# Side-chain requirements of an antibody Fv designed against a plasmid stabilization protein

The target was a plasmid stabilization protein from Flavobacteriales: MKIVWEDRALSDLKNAISFIKLQSPKNAEMVLEKLIKLSESLSNMPYKFPKEPVYNRENIRFVTKWSFKIIYQVENEMIIILRIFSIHQNPDKILE

The starting binder was an antibody Fv: VH: QVQLVESGGGVVQPGRSLRLSCAASGFTISDYAMHWVRQAPGKGLEWVAVITGRDGITYSVDSVKGRFTISRDNSKNTLFLQMNSLRAEDTAVYYCAKNLYSGISLGVMDVWGQGTTVTVSS VL: QSVLTQPPSVSAAPGQKVTISCSGSSSNIAYRYVSWYQQLPGTAPKLLIYDNNQRASGIPDRFSGSKSGTSTTLGITGLQTGDEADYYCGTFDLFYFEVVFGGGTKLTVL

A model of the two together, with the target as the first chain:
Amino acid sequence: MKIVWEDRALSDLKNAISFIKLQSPKNAEMVLEKLIKLSESLSNMPYKFPKEPVYNRENIRFVTKWSFKIIYQVENEMIIILRIFSIHQNPDKILE
Amino acid sequence: QVQLVESGGGVVQPGRSLRLSCAASGFTISDYAMHWVRQAPGKGLEWVAVITGRDGITYSVDSVKGRFTISRDNSKNTLFLQMNSLRAEDTAVYYCAKNLYSGISLGVMDVWGQGTTVTVSS
Amino acid sequence: QSVLTQPPSVSAAPGQKVTISCSGSSSNIAYRYVSWYQQLPGTAPKLLIYDNNQRASGIPDRFSGSKSGTSTTLGITGLQTGDEADYYCGTFDLFYFEVVFGGGTKLTVL
Repeated sequence: MKIVWEDRALSDLKNAISFIKLQSPKNAEMVLEKLIKLSESLSNMPYKFPKEPVYNRENIRFVTKWSFKIIYQVENEMIIILRIFSIHQNPDKILE
Repeated sequence: QVQLVESGGGVVQPGRSLRLSCAASGFTISDYAMHWVRQAPGKGLEWVAVITGRDGITYSVDSVKGRFTISRDNSKNTLFLQMNSLRAEDTAVYYCAKNLYSGISLGVMDVWGQGTTVTVSS
Repeated sequence: QSVLTQPPSVSAAPGQKVTISCSGSSSNIAYRYVSWYQQLPGTAPKLLIYDNNQRASGIPDRFSGSKSGTSTTLGITGLQTGDEADYYCGTFDLFYFEVVFGGGTKLTVL
């Protein structure tokens, strides 16, 4: 399956990593690699993680790592990364 | 029939400004990410900036941040690069390029213009 | 800003095979998709390969792409004098949020 990042998800990733970069560029690289590796693994049994309750669609799922929530869609032999959401963000902003 | 035509290049002194235009035809510019790429004389390709499709998110190379602004006018189907505080190292042929995809995560420039030349000399 | 590493030049005789390497990092080549571009003398670049190994429309099957780890390779078989050009790899970098190109490889067909 191909892993595609929506532009909003790339922007989310940039924002999530920028704070860590200011404190430690090496930790930012490690966090980035782990988040990317987790996202790339989603093609393997993509429905094993729970349905995302705000979207509330069977093909929109989420997985968490540390304080990050990765929201993705399973579509036509693709995994589409929709959002990377921090637990410190208001959940009503998921759809923005 | 997909075509990109750059214009607005020229010879300018350091510290001056230029605005490059890229007229697109055969596709709707807001459906795709759009790039500026430059090539200094005898050198390789250097990516400059991108504006993403419908979301209009921009990224640029650090050497031009604060000086160059990528934008578009969807009603004219035209991409722009506003270049301020020009320096000798900005001397290059500037290409606009259409991304194959709306977003940049797959990063593919499938159609290129012919380029417009910017020369910054004192 | 990182530049992907390519050899500055390669050469081979007509009819032979050549490969052009491109090395990057885990923030770019390893986890993103690579494209390859041909630039004939005095012209704009043209897309050859996208998504690591997919040929662009109208590109003959003697052009191929592959990727392994942080490295990618353009392969050209049945070399023709018209293949004499500069070749660039390109991809997106997730750490800097930039497109990065290789420095370019000049192919000479002797």

The site combined a target strand, from Lys2 to Trp5, and the adjoining acidic Glu6 and Asp7 with a helical surface on which Leu10, Leu13, Leu32 and Ile36 lay among charged residues. All structures were computed, and each outcome came from comparing predicted interfaces rather than from measurement.

Numbering is sequential along each chain and follows no antibody scheme. Binder residues are labelled heavy-chain or light-chain, and unlabelled residues belong to the target.

## 1. Heavy-chain S105W and light-chain Y33M

Heavy-chain Ser105 touched Trp5 and hydrogen-bonded to its backbone, while light-chain Tyr33 lay against Lys2 and bonded to the Ile3 backbone. With both mutations applied, predicted binding was reduced. The tryptophan met Leu10 and the methionine retained Lys2, but both hydrogen bonds disappeared, suggesting a looser hold on the strand.

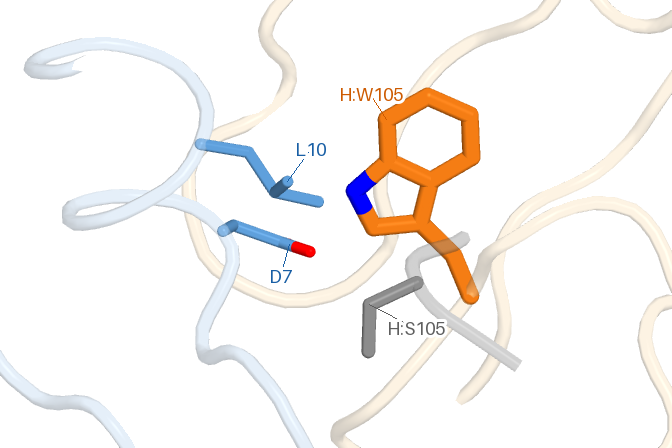
Heavy-chain S105W near Asp7 and Leu10, with the old binder overlaid on the new pose, the old side chain gray, the new orange and target residues blue. Dashes in these pictures mark polar contacts in a single prediction; only those that persist from model to model count as bonds in the text.

## 2. Heavy-chain L106Y

This CDR-H3 leucine rested against Lys2. Carrying L106Y, the binder was essentially unchanged in predicted binding, and the starting design remained the running best. The tyrosine kept Lys2 and bonded to the Ile3 backbone, but light-chain Tyr33 lost its own bond there, so gain and loss may have cancelled.

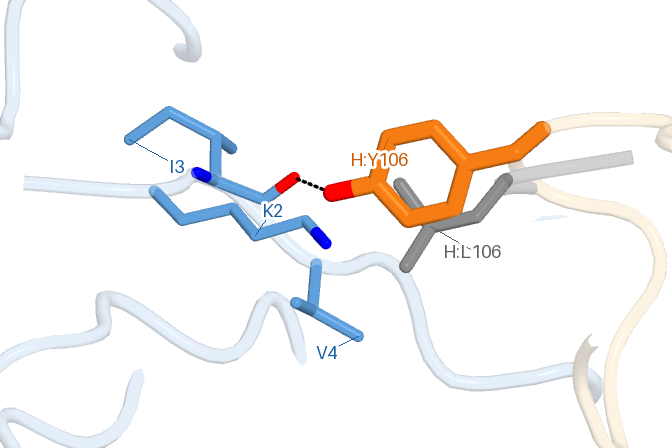
Heavy-chain L106Y beside Lys2, Ile3 and Val4.

## 3. Light-chain L94S

In CDR-L3, light-chain Leu94 contacted Ile36. L94S appeared detrimental to modelled binding. The serine touched Leu32 instead, and a small polar group probably covered this hydrophobic patch less effectively.

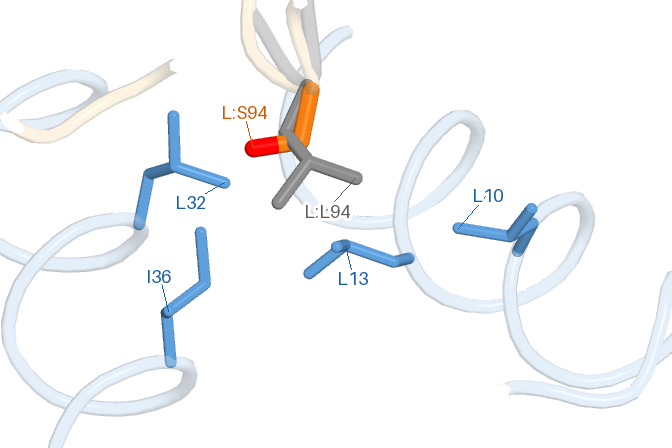
Light-chain L94S among Leu10, Leu13, Leu32 and Ile36.

## 4. Light-chain Y33H and F95Y

Light-chain Tyr33 engaged Lys2 and Ile3, while light-chain Phe95 lay across Lys21, Ala28, Glu29 and Leu32. Following both mutations, the binder was expected to bind about as tightly as the running best, which was retained. The histidine only grazed Lys2, whereas the new tyrosine added Ile17, possibly in compensation.

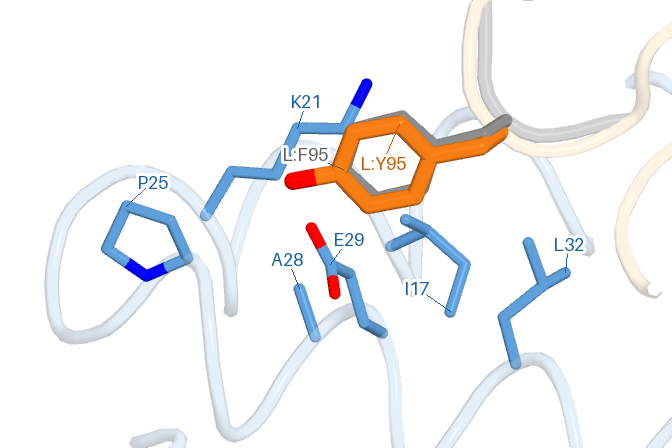
Light-chain F95Y with Ile17, Lys21, Ala28, Glu29 and Leu32.

## 5. Heavy-chain S105I and light-chain F97W

Heavy-chain Ser105 bonded to the Trp5 backbone, and light-chain Phe97 covered Leu10, Leu13 and Lys14. Predicted affinity fell sharply for the pair. The complex could not be modelled reliably, so no contacts were available to explain the loss.

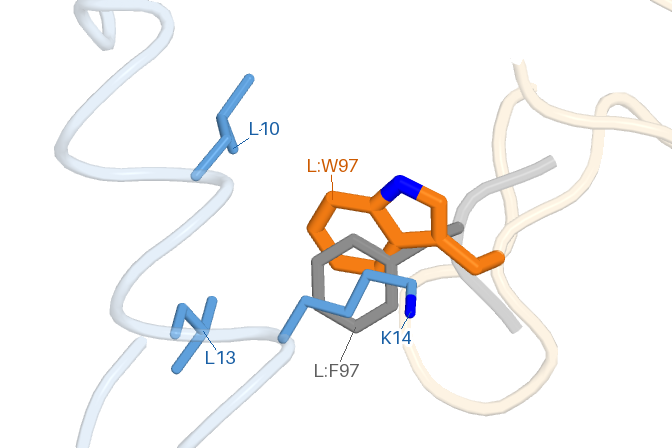
Light-chain F97W near Leu10, Leu13 and Lys14.

## 6. Light-chain F95W

The phenylalanine contacted Lys21, Ala28, Glu29 and Leu32, and its backbone hydrogen-bonded to Lys21. With F95W applied, predicted binding was enhanced, and this variant became the running best. Tryptophan kept the same neighbours without the hydrogen bond, so its broader ring presumably covered the helical surface better.

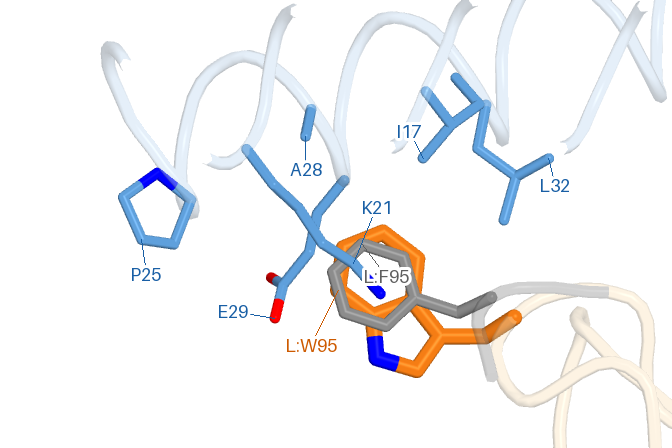
Light-chain F95W against Lys21, Ala28, Glu29 and Leu32.

## 7. Heavy-chain I104S and L106W with light-chain W95E

The backbone of heavy-chain Ile104 bonded to Asp7, heavy-chain Leu106 touched Lys2, and light-chain Trp95 occupied the patch around Ala28. Carrying all three mutations, the binder was severely impaired in predicted binding and had no dependable placement on the target. A glutamate near Glu29 may have been repelled, although its effect was not isolated.

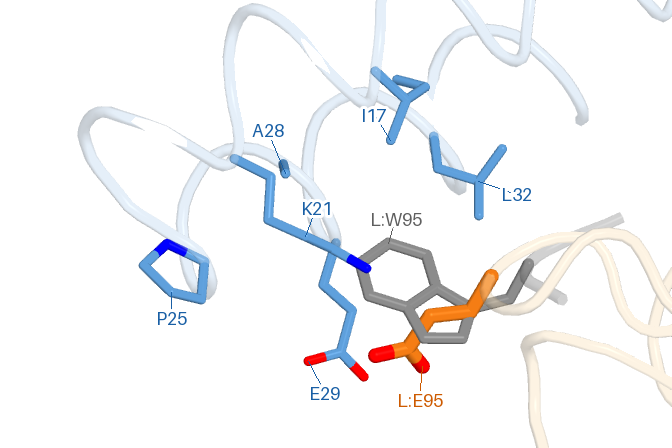
Light-chain W95E with Lys21, Ala28, Glu29 and Leu32.

## 8. Heavy-chain I57L and light-chain F97R

Heavy-chain Ile57, in CDR-H2, adjoined Asp7, and light-chain Phe97 covered Leu10, Leu13 and Lys14. The pair appeared inconsequential for computed binding and was not kept. The leucine retained Asp7, while the arginine touched Leu10 and bonded to Ser11 but brought its positive charge near Lys14. Elsewhere, heavy-chain Tyr59 gained a bond to Asp7 and heavy-chain Arg54 lost a salt bridge to Glu6, suggesting a balanced exchange.

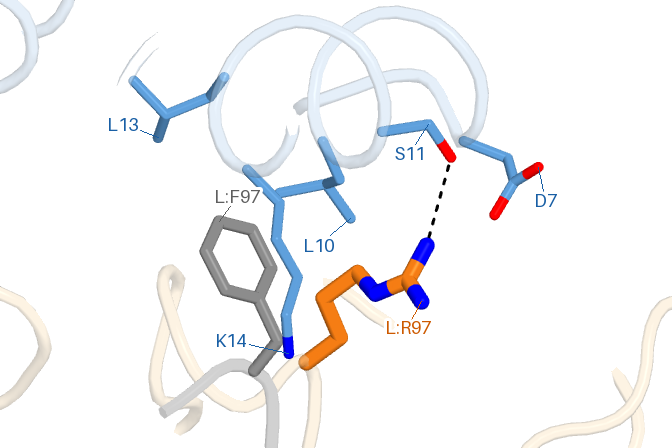
Light-chain F97R near Leu10, Ser11, Leu13 and Lys14.

## 9. Heavy-chain I57N and Y59K

The isoleucine and tyrosine rested on Asp7 and Lys14, respectively. Following their replacement, the binder was expected to bind far less tightly. The asparagine made no persistent contact, and the lysine scarcely reached Lys14. Lost packing, perhaps compounded by repulsion between the lysines, was a plausible cause.

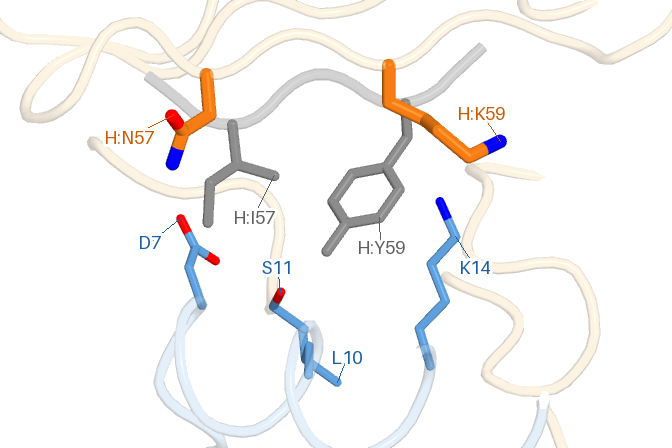
Heavy-chain I57N and Y59K with Asp7, Leu10, Ser11 and Lys14.

## 10. Light-chain F97Y

The phenylalanine ring lay over Leu10, Leu13 and Lys14. Predicted affinity went down when it became tyrosine. The new residue bonded to the backbones of Leu13 and Lys14 but left Leu10, and those bonds may not have repaid the cost of removing a hydroxyl from water.

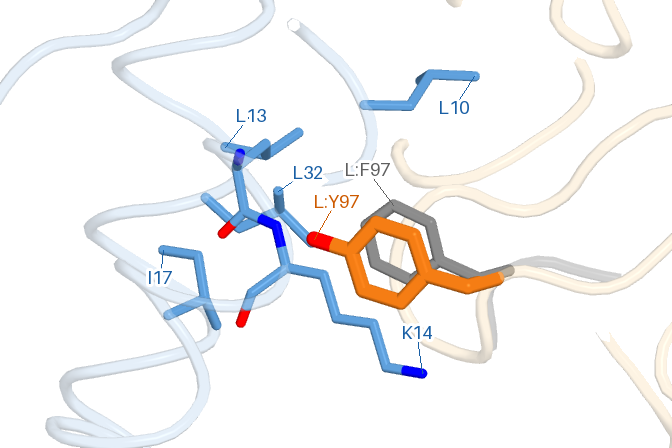
Light-chain F97Y among Leu10, Leu13, Lys14 and Ile17.

## 11. Heavy-chain S102N and light-chain W95H

Heavy-chain Ser102 only brushed Asp7, whereas light-chain Trp95 contacted Lys21, Ala28, Glu29 and Leu32. With both mutations applied, modelled binding was enhanced, and both entered the running best.

Their own contacts did not explain this, since the asparagine had no stable partner and the histidine merely skimmed Glu29 and Leu32. The benefit may have been indirect. Heavy-chain Gly103 gained a backbone-to-backbone bond with Asp7, heavy-chain Ile104 settled against Trp5 and Glu6, and like-charge approaches to Asp7 and Lys14 disappeared.

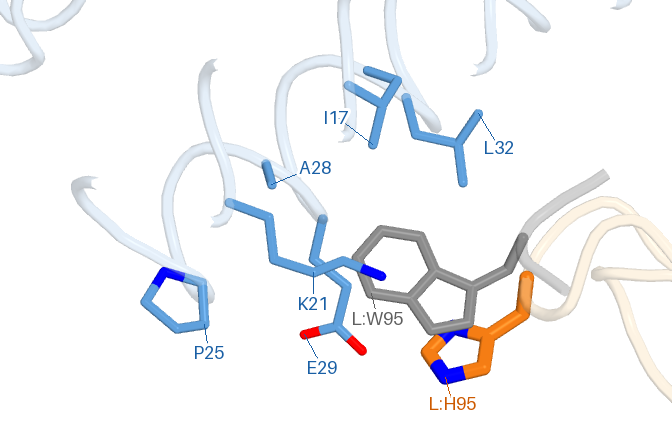
Light-chain W95H beside Lys21, Ala28, Glu29 and Leu32.

## 12. Light-chain L94I and F97L

Light-chain Leu94 touched Ile36, and light-chain Phe97 now contacted Leu13 and Lys14. Together, the mutations appeared detrimental to predicted binding. The isoleucine added Trp5 and Leu10, but the new leucine exchanged Leu13 for Leu10, a change that may have outweighed those gains.

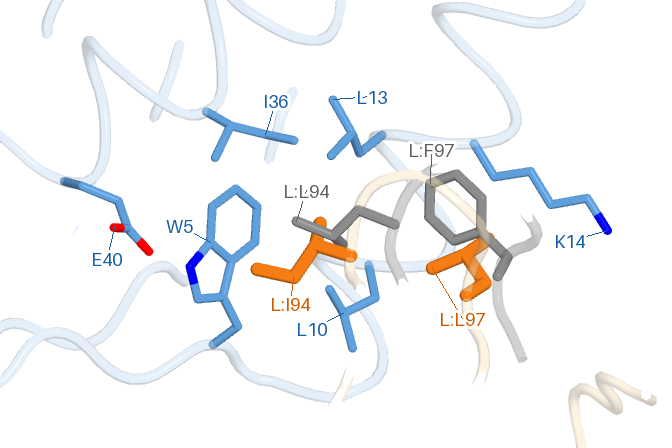
Light-chain L94I and F97L with Trp5, Leu10, Leu13, Lys14 and Ile36.

## 13. Light-chain Y33H, H95F and F97M

Beforehand, the tyrosine engaged Lys2 and Ile3, the histidine grazed Glu29 and Leu32, and the phenylalanine covered Leu13 and Lys14. Following the three mutations, the binder was expected to bind less tightly. Light-chain Phe95 recovered its original contacts and light-chain Met97 added Leu10, but light-chain His33 lacked the Ile3 bond. That loss may have contributed, although Y33H had been tolerated alongside F95Y in round 4.

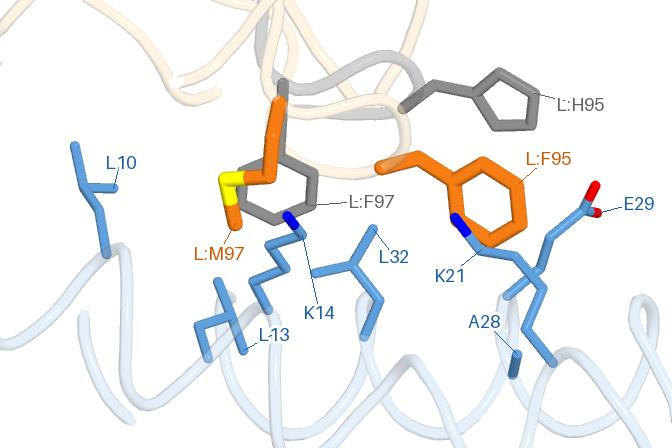
Light-chain H95F and F97M with Leu10, Leu13, Lys14, Lys21 and Leu32.

## 14. Light-chain F97L

The phenylalanine on Leu13 and Lys14 was here the only residue replaced. Predicted affinity dropped steeply. The leucine kept only Lys14, suggesting that it could not span the surface covered by the ring. The milder loss in round 12 implied that L94I had partly compensated, perhaps through packing around Leu10.

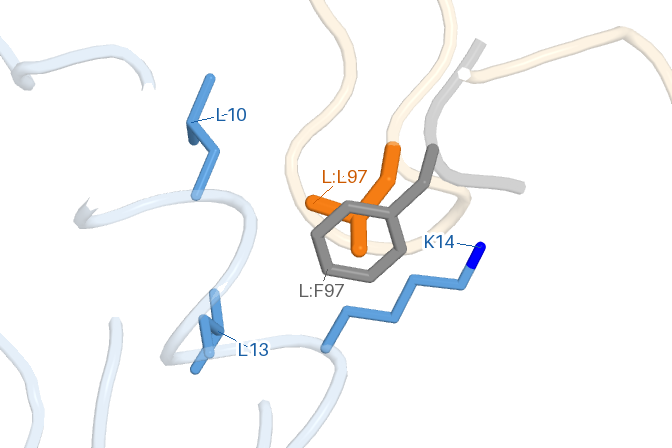
Light-chain F97L near Leu10, Leu13 and Lys14.

## 15. Heavy-chain I104G and light-chain Y33E

Heavy-chain Ile104 lay against Trp5 and Glu6, and light-chain Tyr33 held Lys2 and the Ile3 backbone. With both mutations applied, computed binding was greatly reduced. The glycine made only glancing contacts, and the glutamate kept Lys2 without bonding to Ile3. CDR-H3 also lost its backbone bonds to Trp5 and Asp7, possibly because glycine made the loop more flexible.

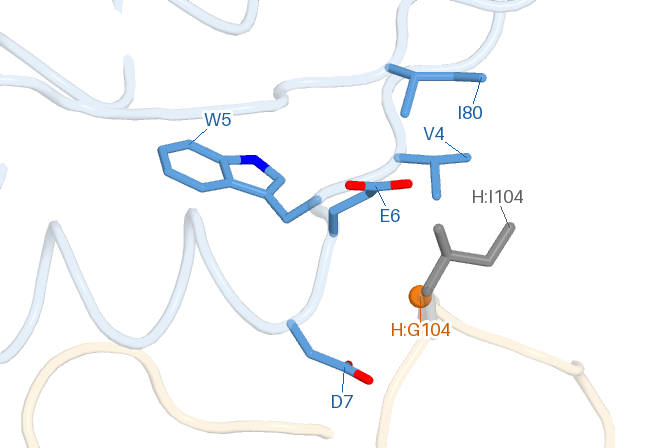
Heavy-chain I104G alongside Val4, Trp5, Glu6, Asp7 and Ile80.

## 16. Heavy-chain S105T and L106P

The serine paired with Trp5 through their backbones, and the leucine now touched Leu10. Carrying these mutations, the binder was strongly impaired in predicted binding relative to the running best. Both contacts persisted, and a renewed approach of heavy-chain Lys65 to Lys14 hardly explained so large a loss. A branched threonine followed by a rigid proline may have strained the loop.

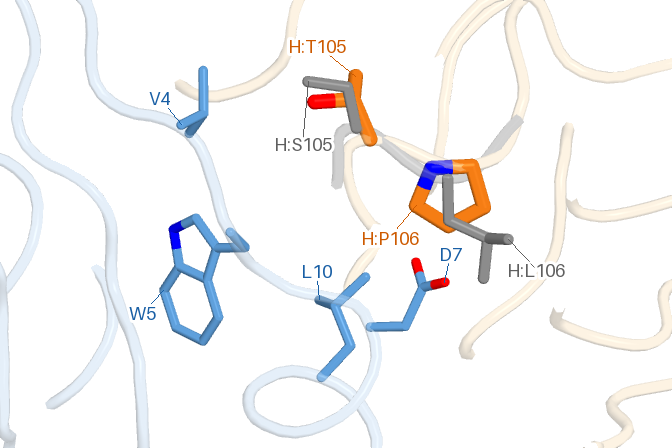
Heavy-chain S105T and L106P with Val4, Trp5, Asp7 and Leu10.

## 17. Heavy-chain I104R and S105Q with light-chain H95W

Heavy-chain Ile104 contacted Trp5 and Glu6, heavy-chain Ser105 paired with the Trp5 backbone, and light-chain His95 lightly touched Glu29 and Leu32. The combination appeared beneficial to predicted binding and became the running best.

The arginine formed a salt bridge with Glu6, reached Ile80 and bonded to Asp7 through its backbone. The glutamine preserved the Trp5 pairing, added a side-chain bond to that backbone and touched Val4. The tryptophan spread across Lys21, Pro25, Ala28 and Glu29, with a backbone bond to Lys21. Complementary charge and fuller packing probably helped, but no single mutation could be credited.

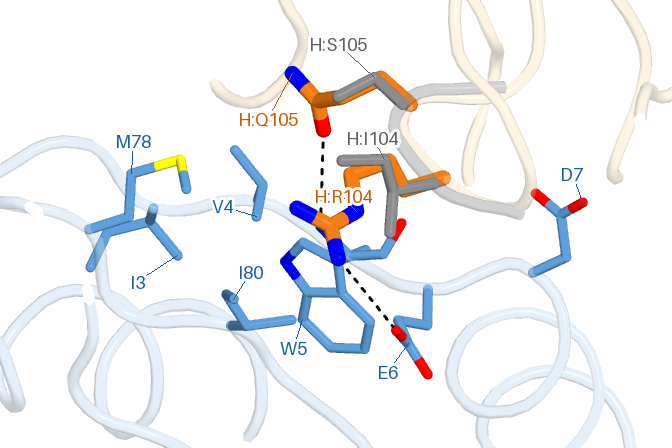
Heavy-chain I104R and S105Q with Val4, Trp5, Glu6, Asp7 and Ile80.

## The final design and the preferences of the target

Round 17 gave the best design overall, with predicted binding far better than at the start. It carried heavy-chain S102N, I104R and S105Q, together with light-chain F95W.

Its sequence was: VH: QVQLVESGGGVVQPGRSLRLSCAASGFTISDYAMHWVRQAPGKGLEWVAVITGRDGITYSVDSVKGRFTISRDNSKNTLFLQMNSLRAEDTAVYYCAKNLYNGRQLGVMDVWGQGTTVTVSS VL: QSVLTQPPSVSAAPGQKVTISCSGSSSNIAYRYVSWYQQLPGTAPKLLIYDNNQRASGIPDRFSGSKSGTSTTLGITGLQTGDEADYYCGTFDLWYFEVVFGGGTKLTVL

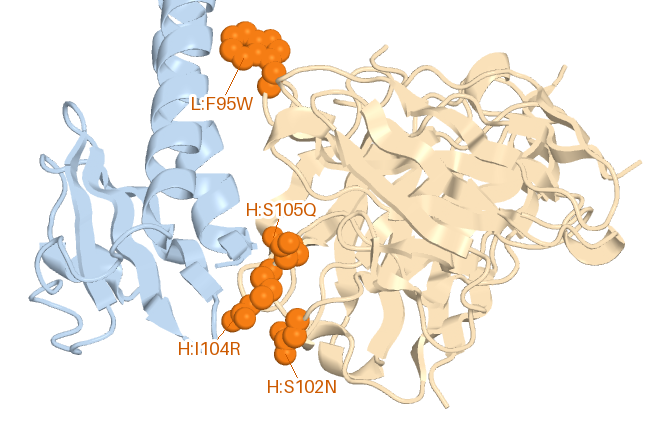
The final complex, with the target pale blue, the binder pale orange and side chains that differ from the start as orange spheres.

Along the strand, the predictions favored a CDR-H3 that hydrogen-bonded to the backbones of Trp5 and Asp7. The best combination placed a long cation at heavy-chain 104 beside Glu6, an amide at heavy-chain 105 and leucine at heavy-chain 106. Light-chain Tyr33 added a bond to the Ile3 backbone, and light-chain Asp51 formed a salt bridge with Lys2.

On the helices, they favored a hydrophobic residue at light-chain 94 and aromatic rings at heavy-chain 59 and light-chain 95 and 97. Tryptophan surpassed phenylalanine at light-chain 95, although histidine also served alongside heavy-chain S102N. No variant replacing light-chain Phe97 improved on it, and only arginine, in a double mutant, matched it.

The clearest substitutions to avoid were serine at light-chain 94 and leucine or tyrosine at light-chain 97. With less certainty, because they were tested only in combination, the predictions also disfavored small residues at heavy-chain 104, branched or bulky hydrophobic residues at heavy-chain 105, proline at heavy-chain 106, lysine facing Lys14, and glutamate at light-chain 33 or 95.